The target is a flavin-nucleotide-binding protein from Microbacterium: MRARDCWALLQGGGVGRLALVAVDGAPDLYPVDFTVHDGCLYVRSGPGSKLAALAARPQVAFETDGLDDGCRWSVVVRGQAARLDRDDEIEASGILDLVSSSPTPKHDFVCITPNRLSGRRFRVFPATAPQGAEQITGSPRVR

The starting design is a three-helix minibinder of 63 residues: MSEEKFERYVEIFVKFYTEYLGLDRERAEKTARRNLRAMTDEERKFLVRAILKFMRRVEAENQ

The two are predicted to dock like this:
């Protein structure tokens, strides 16, 4: 998929997965709320120790997926994460407007500046249907 | 970082945002400047190199 097609799929926001390197050097994966605004990916997650890990190693990956009319899609974003503390930027991002709003004191907020996008699309089949995956080629990715 | 180098980095971000993400130019420039100002020189270098690598790969595959 092209990078702009990947970015367009992210516009609705929702739930995704944030991948980072923990302070002990091991990989960690967190479910997060996300939205995109002005070319940045904004993340809301429950409180935890991920902010220390991001301060030490800000390079992250983010993934989300969806289902459109029998086709499942997945988008992976690589980027650089920074803690987001400013209430005006948090509000401007649209992250607080997601369906399940939570009090700001109960969440950590992160801004991800993207540098790489890739996406894939597959047809979802019932158990009795012929198998197959429809992969929609966009922007080039390293495999 | 020098002003000249900073402005070159802004140009690279604006190209990425407009041509590859589909943002309008005014929003792209505002975001690029805000994000770069919040970064260390090392972070800026890494991010710009990653963006350039991605854009070159996309261009090679579109030939």
């Amino acid at each position: 998929m092209r990078a702009r097609d990947c970015w367009a799929l992210l516009q609705g926001g929702g739930v995704g997965r944030l991948a980072l390197v923990a302070v002990d050097g091991a990989p960690d994966l967190y479910p997060v709320d996300f939205t995109v605004h002005d070319g940045c990916l904004y993340v809301r997650s429950g409180p935890g120790s991920k902010l220390a890990a991001l301060a030490a190693r800000p390079q992250v990956a983010f993934e989300t997926d969806g289902l459109d009319d029998g086709c499942r899609w997945s988008v992976v974003v690589r980027g650089q994460a920074a803690r987001l503390d400013r209430d005006d930027e948090i509000e401007a991002s649209g992250i607080l407007d997601l369906v399940s709003s939570s009090p700001t004191p109960k969440h950590d907020f992160v801004c991800i500046t993207p540098n790489r996008l890739s996406g894939r699309r597959f047809r979802v089949f019932p158990a009795t249907a012929p198998q197959g995956a429809e992969q929609i080629t966009g922007s080039p990715r390293v495999r | 970082m020098s002003e000249e180098k900073f402005e070159r980095y802004v140009e690279i971000f604006v190209k990425f945002y407009t041509e590859y993400l589909g943002l309008d130019r005014e929003r792209a420039e505002k975001t690029a400047r805000r994000n770069l100002r919040a970064m260390t020189d090392e972070e800026r270098k890494f991010l710009v190199r990653a963006i350039l690598k991605f854009m070159r790969r996309v261009e090679a595959e579109n030939q």

The site centres on the target strand carrying T113, P114, N115, R116 and L117. Nearby are a helix bearing A3, R4 and W7, a loop containing D38 and G39, and the polar side chains of Y42, Q59, Q80 and E89.

Every structure here is computed, and every outcome is inferred from those predictions without any measurement. Each step mutates the working design, the best so far, and its mutations carry forward only if the result is better.

## Step 1: F16W+N35F+V58D+E61K

Problem: What does F16W+N35F+V58D+E61K, spread across all three binder helices, do?

Solution: The modelled interface deteriorates, and the binder cannot be placed reliably. Its F16 originally rests on target P114, N115 and L117, while N35 grazes target C40 and T113. Larger rings may crowd these spots, but their effects cannot be separated from the charge changes in helix 3.

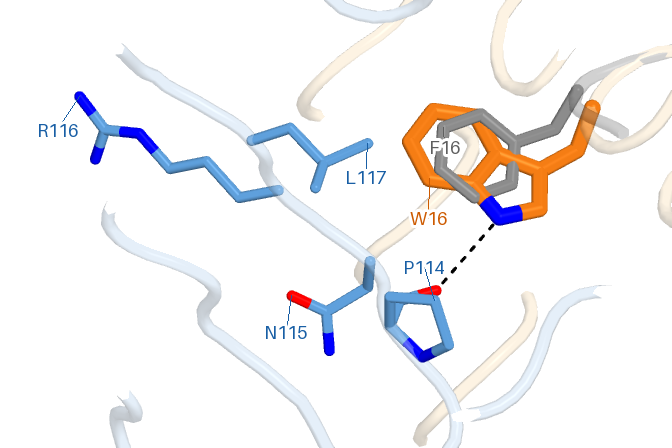
F16W near target P114, N115 and L117, with the old side chain gray, the new one orange and target residues blue. These views use one predicted model apiece and draw its polar contacts as dashes; only those that persist from model to model count as bonds in the text.

## Step 2: F54M

Problem: How does F54M in helix 3 affect the design?

Solution: Predicted affinity decreases sharply. The binder's phenylalanine lies against target A3, R116 and L117, whereas the methionine variant has no dependable pose. A flexible chain probably covers this patch less well than a flat ring.

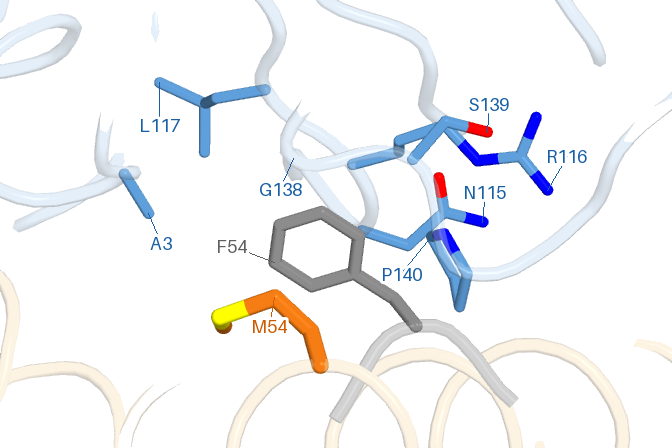
F54M beside target A3, R116 and L117.

## Step 3: L21D

Problem: What follows from L21D in helix 1?

Solution: The modelled interface deteriorates severely, leaving the binder's placement uncertain. Its L21 normally nestles against target W7 and L117. Aspartate likely pays a high price for shedding water next to these hydrophobic side chains.

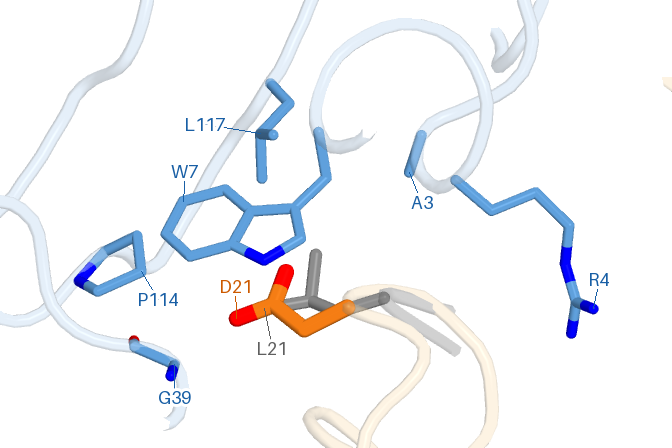
L21D overlaid on the earlier pose, near target W7 and L117.

## Step 4: V58I

Problem: V58I adds a carbon to a helix 3 side chain. What happens?

Solution: Predicted affinity decreases, and no trustworthy pose emerges. Binder V58 has no consistent contact with the target, so the contacts do not explain this loss.

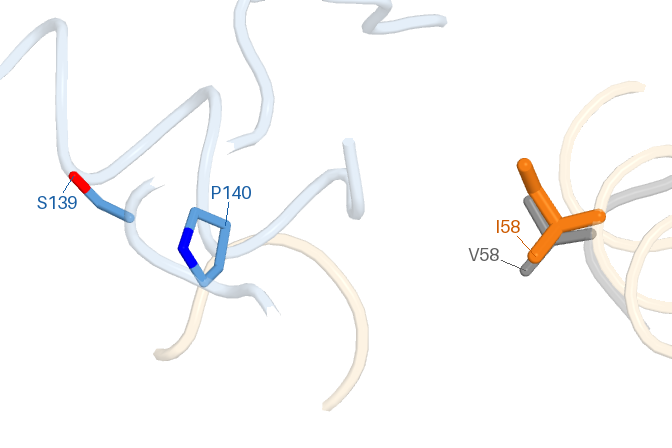
V58I with target S139 and P140.

## Step 5: L21M+R27M+M39L+E61Y

Problem: How does the combination L21M+R27M+M39L+E61Y fare?

Solution: The modelled interface deteriorates greatly, with no clear docking arrangement. Replacing R27 in binder helix 2 removes the charge that pairs with target D38. The side chains meeting target W7 and L117 (binder L21) and target T113 (binder loop residue M39) also change shape. No one mutation can be assigned the loss.

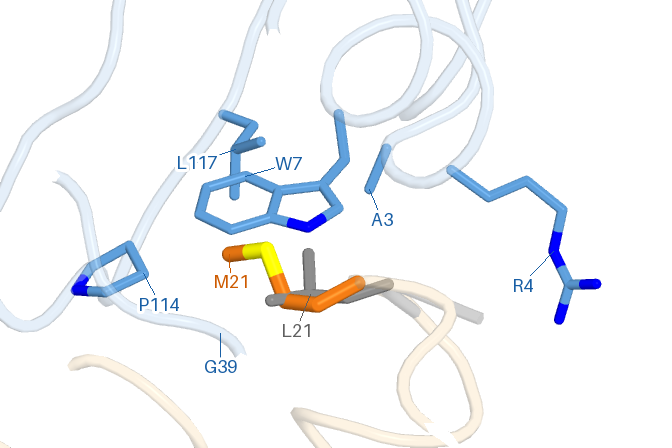
L21M superimposed on the earlier pose, beside target W7 and L117.

## Step 6: L21P+L47T+F54V+R57E

Problem: What comes of L21P+L47T+F54V+R57E in helices 1 and 3?

Solution: Predicted affinity decreases steeply, and the pose becomes unreliable. Proline may distort helix 1 beside target W7, and valine offers target A3, R116 and L117 less surface than phenylalanine. Binder L47, which touches target T113 and N115, also shrinks. The individual effects are unresolved.

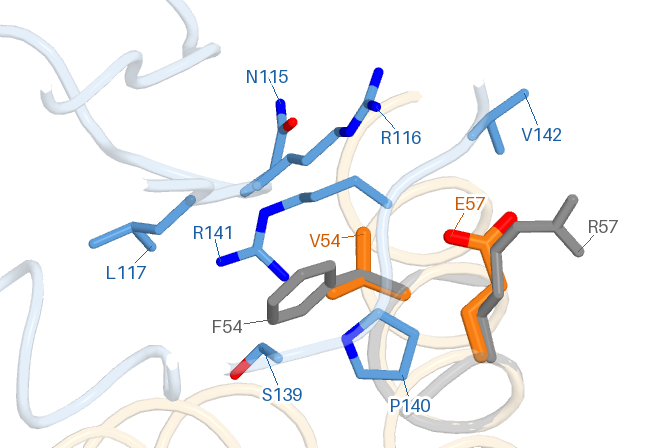
F54V+R57E laid over the earlier pose, near target N115, R116 and L117.

## Step 7: T31K

Problem: What is the effect of T31K in helix 2?

Solution: The modelled interface deteriorates markedly. Binder T31 sits against target D38 and hydrogen-bonds to its backbone, while the lysine variant finds no convincing pose. Although lysine complements aspartate's charge, this close approach seems to suit a short side chain with a hydroxyl.

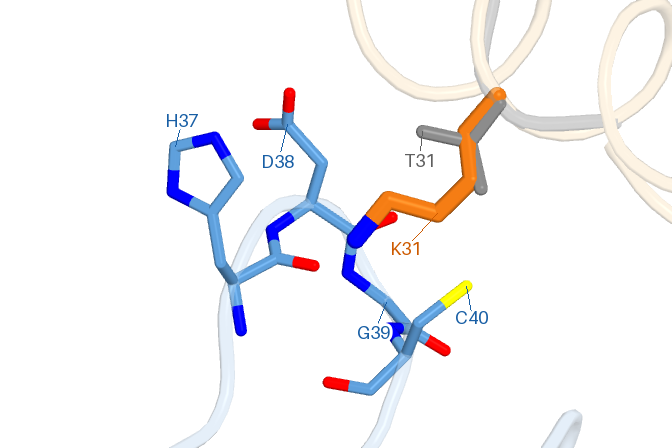
T31K overlaid on the earlier pose, with target H37, D38, G39 and C40.

## Step 8: I51A

Problem: How does the design respond to I51A in helix 3?

Solution: Predicted affinity decreases, and the binder's position is left in doubt. Its I51 leans on target N115, which alanine is probably too short to reach.

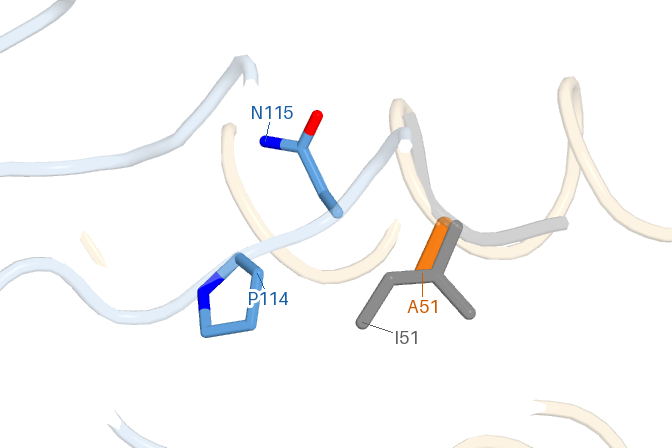
I51A near target P114 and N115.

## Step 9: A50V

Problem: What does A50V do, one residue earlier in that helix?

Solution: There is a large decrease in predicted affinity, with no reliable pose. Binder A50 already touches target N115 with just a methyl group, so a branched valine may hold the helix away from the strand.

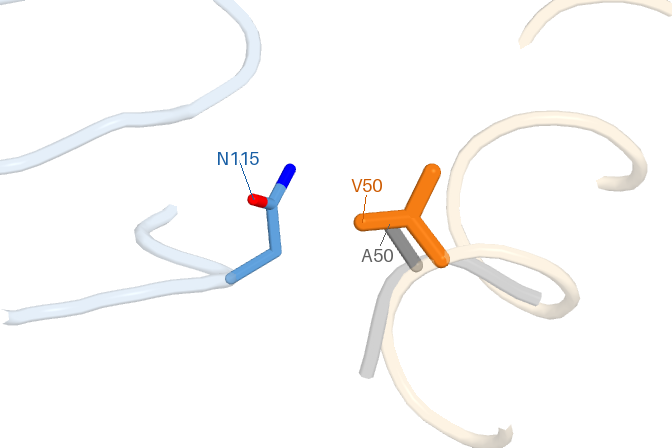
A50V beside target N115.

## Step 10: E61D

Problem: E61D shortens an acidic side chain late in helix 3. What results?

Solution: The modelled interface deteriorates, and the docking becomes uncertain. The charge is unchanged and binder E61 has no stable target partner, so the contacts offer no explanation.

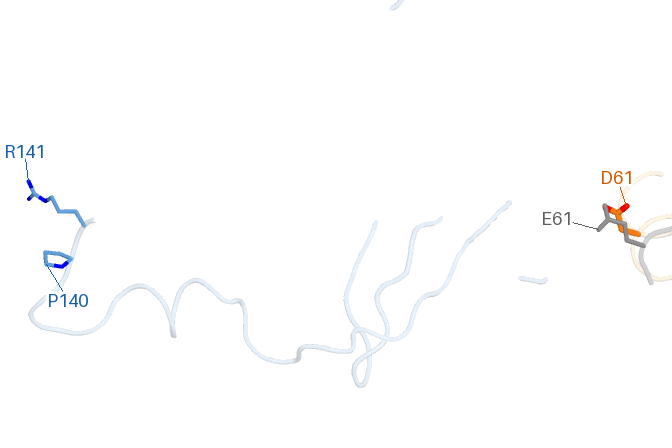
E61D with target P140 and R141.

## Step 11: F16Y

Problem: What happens when F16Y adds a hydroxyl to a ring in helix 1?

Solution: Predicted affinity decreases greatly, and no dependable complex is found. Binder F16 fits against target P114, N115 and L117, where a hydroxyl may lack room or a hydrogen-bond partner. A tight fit would also agree with step 1, which includes tryptophan here.

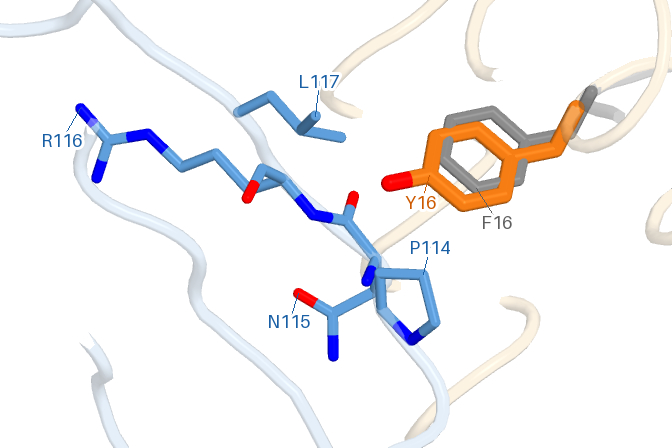
F16Y superimposed on the earlier pose, near target P114, N115 and L117.

## Step 12: F54L

Problem: How does F54L in helix 3 compare with the working design?

Solution: The modelled interface deteriorates sharply, and the pose is unresolved. Leucine, like methionine, is hydrophobic but apparently cannot reproduce the ring's broad contact with target A3, R116 and L117.

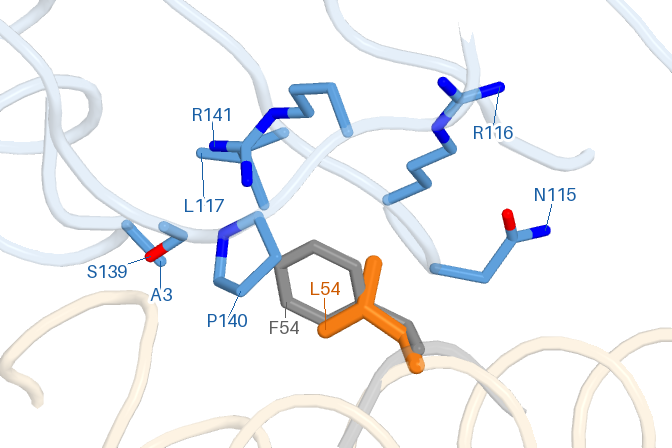
F54L laid over the earlier pose, beside target A3, R116 and L117.

## Step 13: L47I

Problem: L47I moves a side-chain branch in helix 3. What is the outcome?

Solution: Predicted affinity is essentially unchanged. Isoleucine keeps leucine's contacts with target T113 and N115 and also reaches Q80, suggesting some freedom of shape here. Without a clear gain, the working design keeps L47.

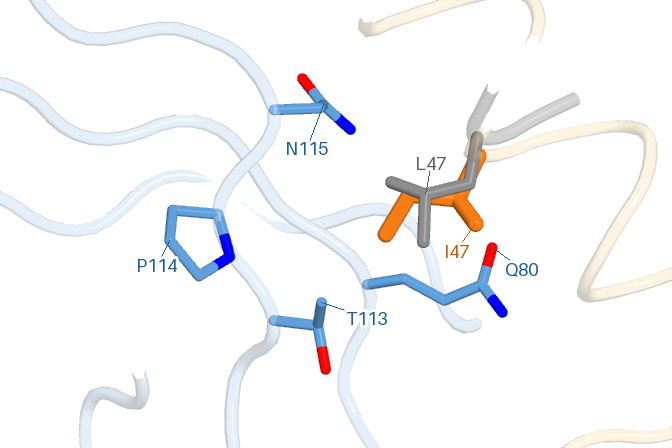
L47I among target Q80, T113 and N115.

## Step 14: E61Y

Problem: What does E61Y in helix 3 do on its own?

Solution: The modelled interface deteriorates severely, with no credible placement. As in step 10, no lost contact at this position accounts for it. The result does show that step 5's loss need not come from its interface mutations alone.

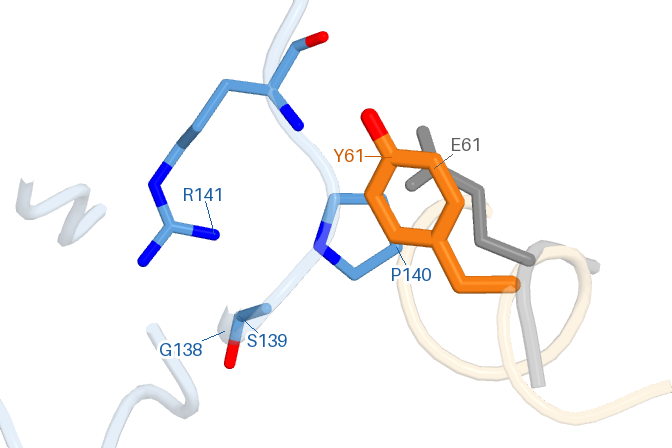
E61Y overlaid on the earlier pose, with target G138, S139, P140 and R141.

## Step 15: A38R

Problem: What follows from A38R in helix 2?

Solution: Predicted affinity increases greatly. Binder A38 makes no lasting target contact, but arginine forms a salt bridge with target E89 and lies against C111. Its length and positive charge appear to bring this acidic spot within reach. Binder R34 also gains packing against target E89, while binder E43 picks up target P58 and a backbone hydrogen bond with Q80. A38R enters the working design.

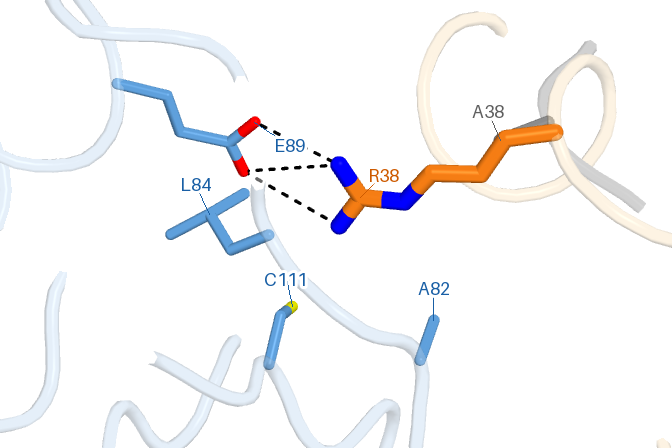
A38R near target A82, L84, E89 and C111.

## Step 16: F54W

Problem: With A38R in place, how does F54W in helix 3 fare?

Solution: The modelled interface deteriorates. Tryptophan still meets target A3 and R116 but loses L117, suggesting that ring size matters as well as aromatic character. The working design keeps F54.

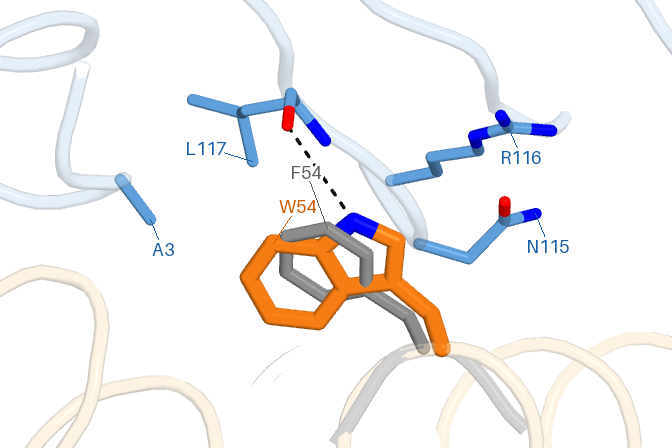
F54W beside target A3, R116 and L117.

## Step 17: Y17F

Problem: What happens when Y17F removes a hydroxyl from a ring in helix 1?

Solution: The modelled interface improves. Tyrosine only brushes target D38, G39, C40, T113 and P114, whereas phenylalanine settles against G39 and P114. Losing the polar group probably lets the ring sit more snugly. Although binder L47 loses packing against target Q80 and N115, Y17F is carried forward with A38R.

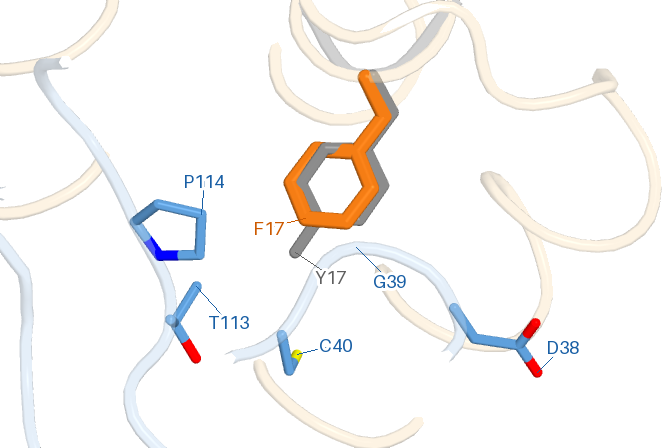
Y17F with target D38, G39, C40, T113 and P114.

## Step 18: Y20I+L21I+R27N+F54K

Problem: What is the effect of Y20I+L21I+R27N+F54K, which alters every helix?

Solution: Predicted affinity decreases steeply, and the binder has no reliable pose. Asparagine cannot keep binder R27's salt bridge to target D38, and lysine replaces the F54 ring with a positive charge near target R116. The isoleucines alter positions that meet target R4, W7 and L117. Any of these may contribute, and none is kept.

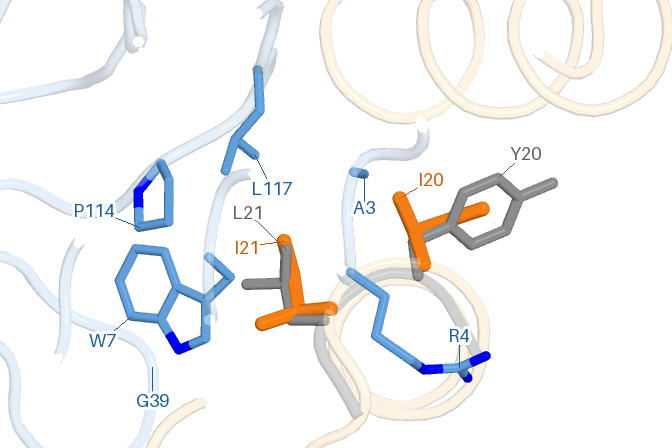
Y20I+L21I superimposed on the earlier pose, near target R4, W7 and L117.

## Step 19: Y20V+L47T+I51M+N62D

Problem: How does the design respond to Y20V+L47T+I51M+N62D in helices 1 and 3?

Solution: Predicted affinity increases, and all four mutations are kept. Binder L47 touches target T113 and shares a backbone hydrogen bond with Q80. Its replacement, T47, gives up T113 but hydrogen-bonds to Q80, a plausible partner for a small polar residue. Binder M51 preserves isoleucine's contact with target N115. Binder V20 loses Y20's backbone hydrogen bond to target R4 and only skims the surface, while D62 comes just within reach of target R2.

Elsewhere, binder L21, R38 and M39 gain contact with target G39, A82 and Q80, respectively, while binder F13, F16 and F17 lose target T113, L117 and P114. The gain may reflect a small resettling of the binder, and no single mutation can be credited.

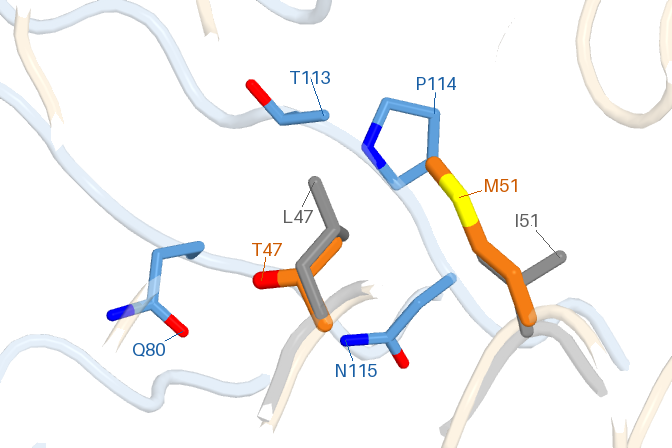
L47T+I51M beside target Q80, T113, P114 and N115.

## What the predictions favor

The best design overall carries Y17F+Y20V+A38R+L47T+I51M+N62D: MSEEKFERYVEIFVKFFTEVLGLDRERAEKTARRNLRRMTDEERKFTVRAMLKFMRRVEAEDQ

Its interface is confidently modelled, and its predicted affinity is far above that of the starting design.

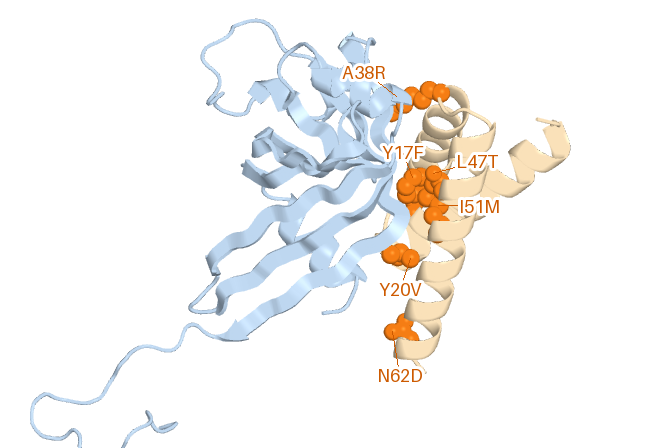
The whole final complex, with the target pale blue, the binder pale orange and side chains that differ from the start as orange spheres.

The predictions favor closely fitted hydrophobic side chains on binder helices 1 and 3. Phenylalanine is preferred at 16 against target P114 and N115, at 17 against G39, and at 54 against A3, R116 and L117. Leucine at 21 suits target W7 and L117. Around target N115, the models favor a small alanine at 50 and a longer nonpolar residue, isoleucine or methionine, at 51.

On helix 2, they favor polar partners: arginine at 27 for target D38, arginines at 34 and 38 for target E89, and threonine at 31 for the D38 backbone. Arginine at 38 gives the largest predicted gain from a single mutation. Binder position 47 is more permissive, accepting leucine, isoleucine or, alongside other mutations, a threonine that hydrogen-bonds to target Q80.

The predictions argue against replacing binder F54, putting hydroxyls on the rings at 16 or 17, placing an acid at 21 or lysine at 31, enlarging 50, or trimming 51 to alanine. They also favor keeping binder V58 and E61, for reasons the contacts do not reveal.